Biochemist: Our target is a stress-responsive A/B barrel domain from bacteria, and the binder is a 67-residue minibinder. Here are the two starting sequences.
Target: MKAPPKIMIYHLVWFKLNEEISRDEIAELEANLKEMTPQIPQIIELEAGEDFSGRSRGFSFGLSVKFASREDSQIYDKHEAHQAFIAKSRKFWTDVMALDFEV
Starting binder: MSEEEKERIRAALDELRNYLDDFRRNGRIPKEPPFYMDVSGGGRDDPEAFEFVLEMAIDTLERMLEN

Structure prediction before any mutation:
């Protein structure tokens, strides 16, 4: 019996953190993501952390999120917990980039 | 990560690499790419932003396959 192909949406995000950001502030950003994640059942997996690749041009904090469908990614985007995360955390970055793709 | 998921990530990598190669050789930014991008409220039509986001995505996917 053949299961239908599972479509997965990867939402990749990179933040350019404030130049003078402290270690405590980075830990708070990570904690805010940990607080948000269990409130949004559409998140299949979320990983986050610092990336110090020389090619990052200051976008040193990365986030990846997996969704089962584009509909689920849209639910995440509008979710109250996601909006609360942004409201608490946007003070920590000056710029953000994102790329979404199907796998 | 399952082998099936890895193969799908490899296919996505090949696709992103093709778009990046085309941009570097020909200056093309696709009108209807099979991916969505956003840069601090900027558009995907900015050539430097387009190249950089693809570079970051390729690097990220490569690291996922190594772990």
What does the site look like?

Structural biologist: Keep in mind that everything here, structures and outcomes alike, is computed; no assay stands behind it. The site is a largely nonpolar sheet surface, with target residues M8, Y10, L12, W14, M97, L99, F101 and V103, bordered by a loop running from D51 to F59. Charge is scattered around it: K66, R55 and R57 are basic, while D51, D95 and D100 are acidic. The binder lays two helices over this surface, and its short strand pairs with the target strand around D95 to D100.

Biochemist: Let's start in helix 2 with F52L. In the starting design, binder F52 touches S56, R57, F59 and M97 of the target.

Structural biologist: F52L is predicted to stabilize the complex, so it enters the working design. L52 keeps R57, F59 and M97 and gives up S56, while the neighboring binder residue M56 now reaches F59. Perhaps a smaller nonpolar side chain simply fits better between the loop and the sheet.

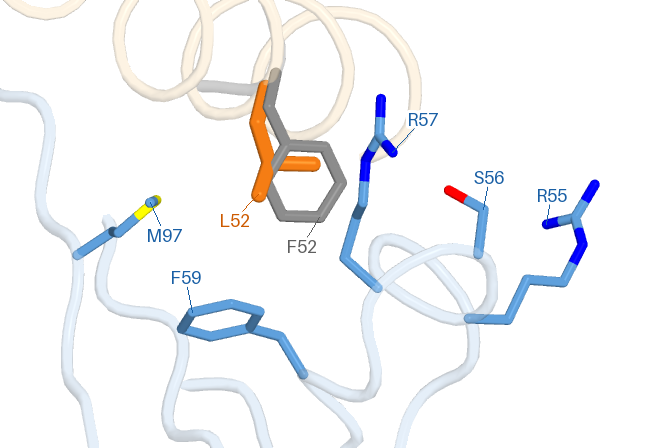
Close-up of F52L, with the old side chain in gray, the new one in orange and target residues R55, S56, R57, F59 and M97 in blue. The close-ups each come from a single predicted structure, whose polar contacts are dashed; the text counts only contacts that most of the models share.

Biochemist: Next on the same helix is A57D. The binder's A57 is a small residue sitting against W14.

Structural biologist: This one is predicted to be severely damaging, and the working design stays as it was. The model no longer places residue 57 reliably, so its new contacts can't be read. A likely reason is that a charged side chain is poorly suited to a spot facing the large aromatic W14.

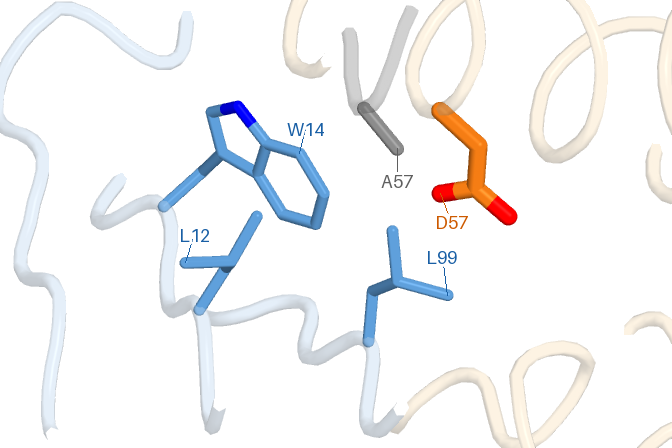
Close-up of A57D, with target residues L12, W14 and L99.

Biochemist: What about D59L, nearer the target's loop? D59 contacts S53, and in the starting design it also forms a salt bridge with R55.

Structural biologist: The predicted effect is negative, so D59 stays. L59 has only a glancing contact with S53, and M56 loses its touch on F59. Leucine has no charge to offer the nearby R55, which may be part of the cost.

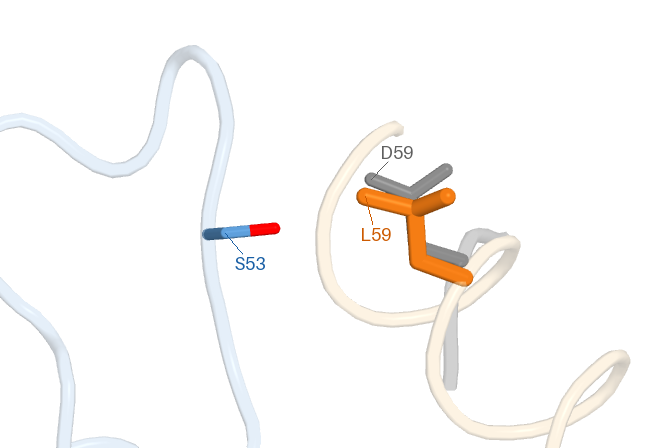
Close-up of D59L, with target residue S53.

Biochemist: Now a design with two mutations, R8L and Y36K. R8, on helix 1, lies against P5 and V103. Y36, on the strand, contacts D100 and also pairs with it through a backbone H-bond.

Structural biologist: Together they are expected to enhance affinity, and both are carried forward. L8 keeps V103 but drops P5. K36 keeps the backbone H-bond to D100, though its side chain shows no settled contact. A nonpolar residue suits V103, and a lysine near the acidic D100 is plausible on charge, but this design can't say which mutation matters.

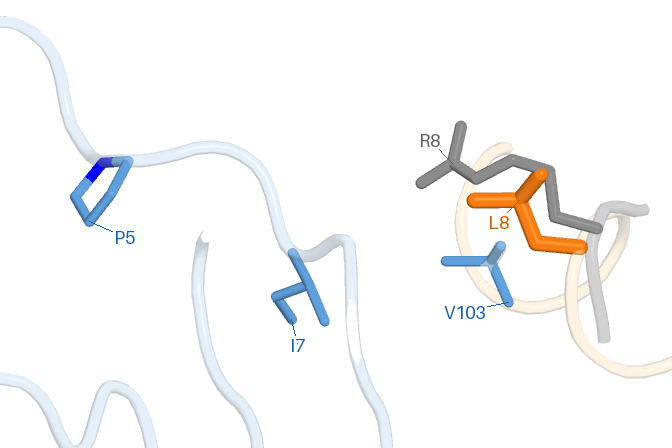
Close-up of R8L, with target residues P5, I7 and V103.

Biochemist: Staying on the strand, consider M37D. M37 only grazes A98 and L99.

Structural biologist: It is computed to be strongly unfavorable, and M37 is retained. D37 still only grazes the target, now near D100 as well, but the damage spreads: D38 loses its backbone H-bond with A98, and S40 loses its H-bonds to V96. Putting an acid close to the acidic D100 may help to unsettle the strand.

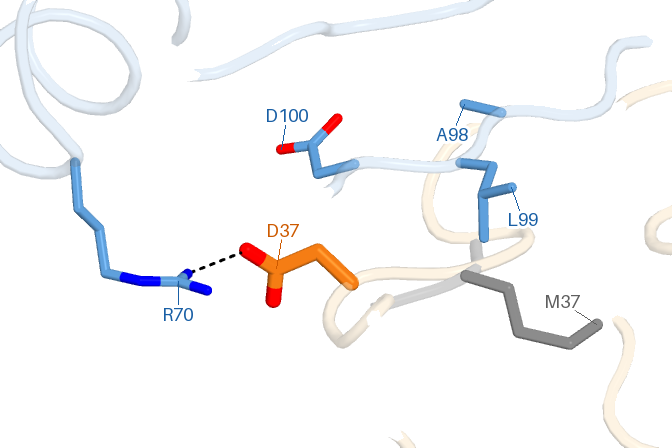
Close-up of M37D, with target residues R70, A98, L99 and D100.

Biochemist: One residue along is D38E. D38 holds A98 through a backbone H-bond, and the mutation keeps the charge but lengthens the side chain.

Structural biologist: Affinity is expected to drop, so the working design keeps D38. The strand pairing shifts: E38's backbone now bonds with D100 and K36's with E102, while V39 trades M97 for L99. The extra length may be hard to fit in the original pairing, and it leaves E38 near the like charge of D100.

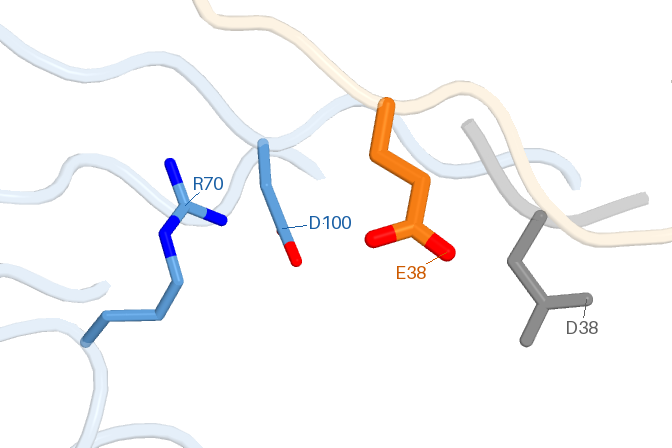
Close-up of D38E, with the old binder laid onto the new pose and target residues R70 and D100.

Biochemist: Another pair, both on helix 2: E48S and L61Y. E48 makes a salt bridge with R57, and L61 rests against F101.

Structural biologist: The pair is predicted to destabilize the complex, and neither mutation is kept. S48 has no lasting contact with the target, whereas Y61 touches Y10, L12 and F101, more than leucine did. Losing the charge pair with R57 could outweigh those added contacts, but the two changes were never separated.

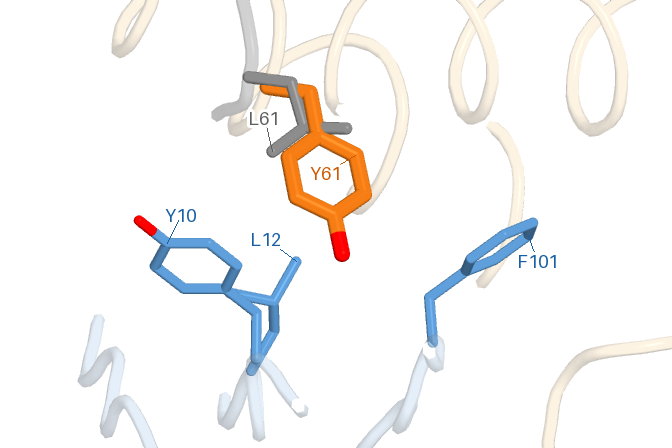
Close-up of L61Y, with target residues Y10, L12 and F101.

Biochemist: Back to helix 1 for E5W. E5 has an H-bond to Y10 and a salt bridge with K66.

Structural biologist: The prediction is a large loss, so E5 remains. W5 lies against I7 and K66, but both polar interactions are gone. Tryptophan is bulky and carries no negative charge to pair with K66, which probably explains much of the result.

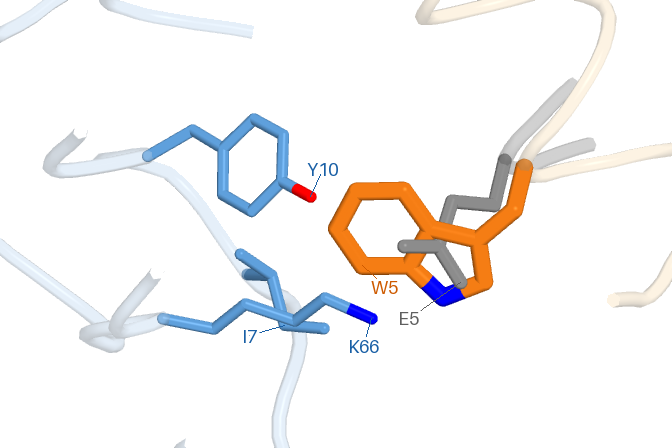
Close-up of E5W, with target residues I7, Y10 and K66.

Biochemist: Then T60W, in the middle of helix 2. T60 touches L12 and F52 and has an H-bond to W14.

Structural biologist: That is predicted to be highly damaging, and T60 stays in place. W60 still meets L12 and F52 and adds S64, but the H-bond to W14 disappears and A57 loses its contact with W14 too. The likely problem is size: the spot seems to have little room for so large a side chain.

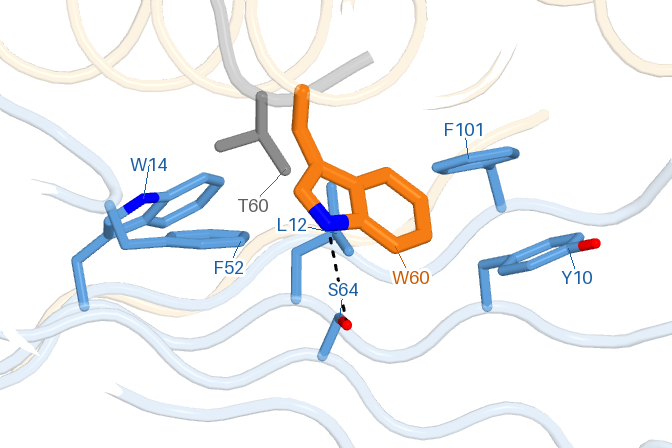
Close-up of T60W, with target residues Y10, L12, W14, F52, S64 and F101.

Biochemist: M56L is a gentler change. M56 reaches W14, F59 and M97.

Structural biologist: It is predicted to be tolerated, with essentially no change, so the working design keeps methionine. L56 holds W14 and F59 and exchanges M97 for S56. Both side chains are nonpolar and similar in bulk, which fits a neutral result.

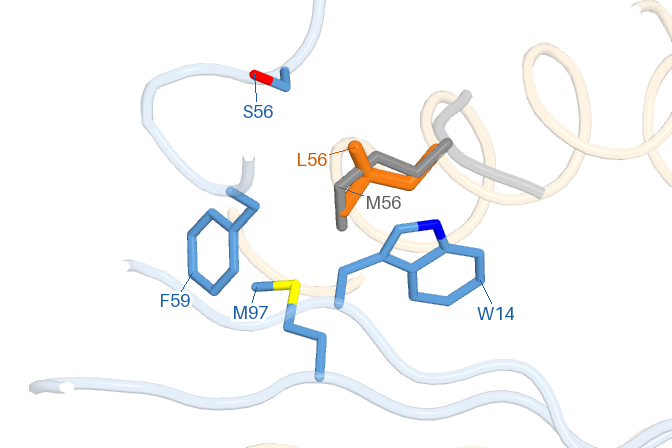
Close-up of M56L, with target residues W14, S56, F59 and M97.

Biochemist: On helix 1 there is I9L, where I9 sits against Y10.

Structural biologist: The predicted effect is positive, and L9 joins the working design. It keeps Y10 and adds F101, although binder residue F35 lets go of F101. The two side chains have the same size and polarity, so the gain presumably comes from leucine's different shape.

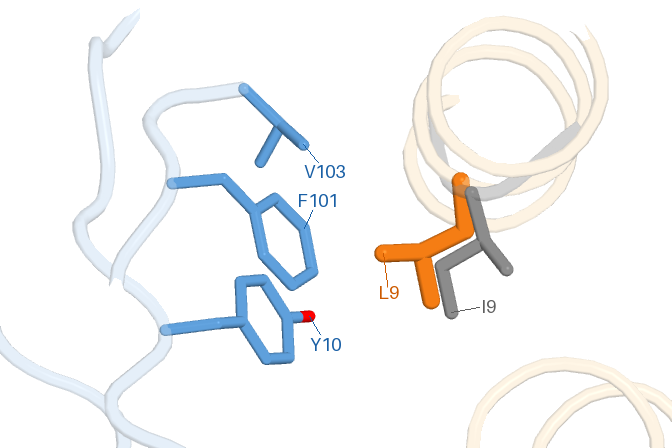
Close-up of I9L, with target residues Y10, F101 and V103.

Biochemist: Here is a double on helix 2: A49E with L52F. A49 only brushes M97, and L52 contacts R57, F59 and M97.

Structural biologist: The two together are computed to be unfavorable, so A49 and L52 both stay. E49 now rests on M97, and F52 gains R55 and S56. Yet the strand pairing shifts, with K36 bonding to E102 instead of D100 and D38 losing A98. More contact at these two positions evidently doesn't make up for that, though the pair alone can't assign blame.

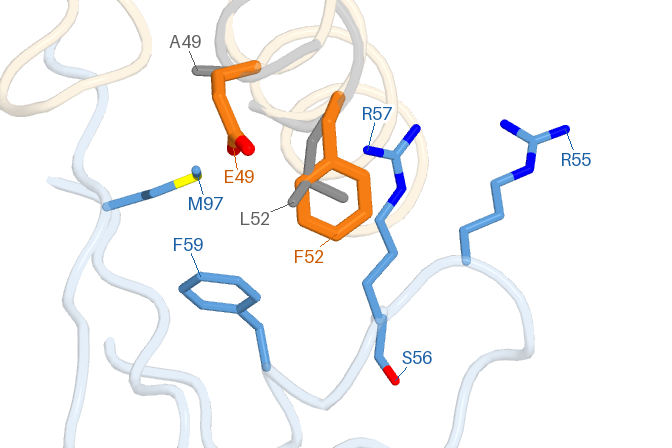
Close-up of L52F and A49E, with target residues R55, S56, R57, F59 and M97.

Biochemist: D38E comes up again, now with L9 in the background. D38 still has its backbone H-bond with A98.

Structural biologist: It is again predicted to be damaging, and D38 stays. As before, E38's backbone pairs with D100, K36's moves to E102, and V39 loses M97. The same shift in a second background strengthens the idea that the longer acid doesn't suit this pairing.

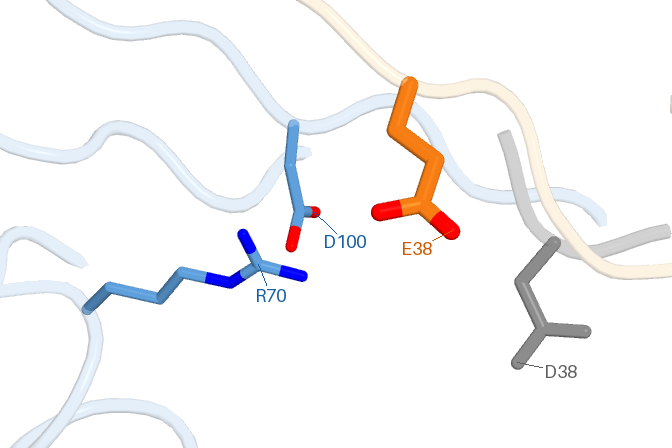
Close-up of D38E in the later working design, with the old binder laid onto the new pose and target residues R70 and D100.

Biochemist: And L52F alone? L52 touches R57, F59 and M97.

Structural biologist: On its own it is expected to reduce affinity, so leucine holds its place. F52 recovers S56, but M56 loses F59. The strand pairing is unchanged here, so phenylalanine's bulk near the loop is the more likely issue.

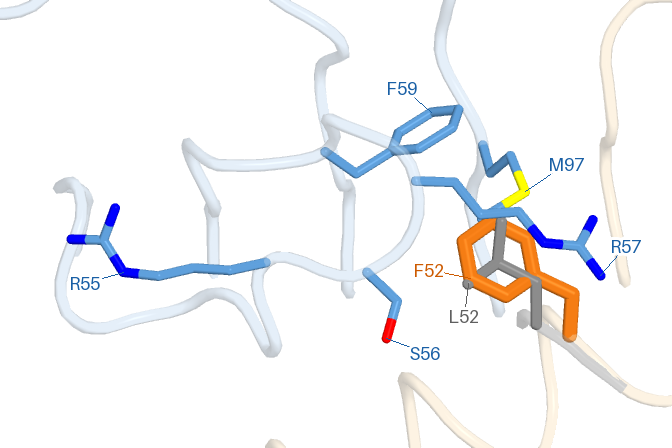
Close-up of L52F, with target residues R55, S56, R57, F59 and M97.

Biochemist: That leaves the other half, A49E alone, starting from an alanine that just brushes M97.

Structural biologist: A49E alone is also predicted to destabilize the complex, and alanine is kept. E49 rests on M97 but comes close to D95, a like charge. The strand shift returns, with K36 pairing with E102 and D38 losing A98, so it tracks with A49E rather than L52F. Repulsion from D95 may contribute.

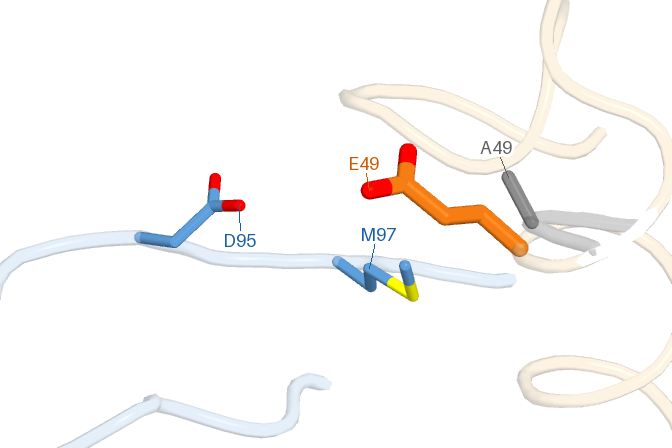
Close-up of A49E, with target residues D95 and M97.

Biochemist: Now L8R, which puts the original arginine back. L8 contacts V103.

Structural biologist: The prediction barely moves, so the working design keeps L8. R8 also touches V103, and its side chain adds an H-bond to the backbone of K6. Arginine's polar reach may offset leucine's better match to V103. It also hints that Y36K mattered in the earlier pair, although the background has changed since then.

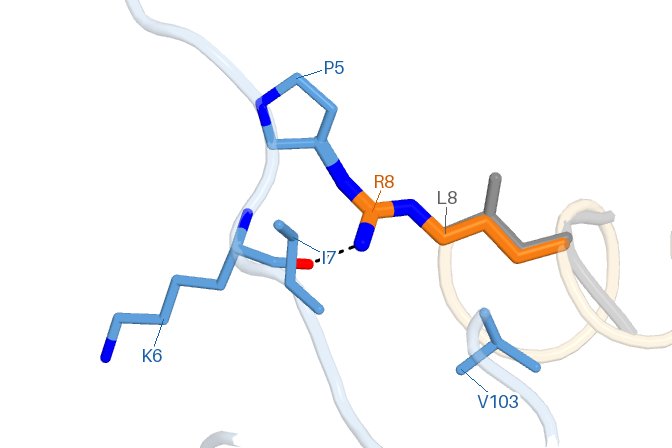
Close-up of L8R, with target residues P5, K6, I7 and V103.

Biochemist: So where does the working design end up?

Structural biologist: The best design carries R8L, I9L, Y36K and F52L, and it is predicted to bind far better than the starting design.
Final binder: MSEEEKELLRAALDELRNYLDDFRRNGRIPKEPPFKMDVSGGGRDDPEAFELVLEMAIDTLERMLEN

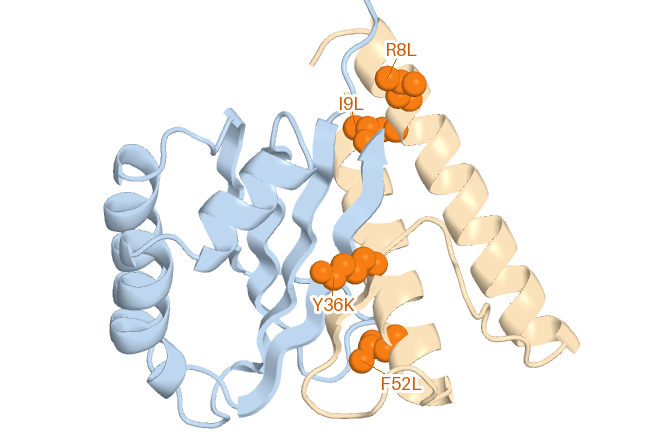
The whole final complex, with the target in pale blue, the binder in pale orange and the side chains that differ from the start as orange spheres.

Biochemist: What does this target want from a binder, then?

Structural biologist: Over the nonpolar sheet, the predictions favor nonpolar side chains of the right size. Leucine is preferred to isoleucine at 9, beside Y10 and F101, and to phenylalanine at 52, beside F59 and M97. Position 56 accepts methionine or leucine against W14 and F59. Position 57 favors a small alanine over an acid, and 60 favors threonine, which bonds with W14, over tryptophan.

Around the edge, charge should complement the target. The predictions favor glutamate at 5, facing K66 and Y10, and aspartate at 59, near R55. Alanine is better than glutamate at 49, close to D95.

The strand needs its pairing left intact, which favors methionine over aspartate at 37 and aspartate over glutamate at 38. Position 8 takes leucine or arginine about equally. Lysine at 36 was only tested alongside R8L, and E48S only with L61Y, so those lessons stay tentative. Above all, avoid acids against the nonpolar surface or near the target's own acids, and don't assume that a bigger side chain with more contacts is a better one.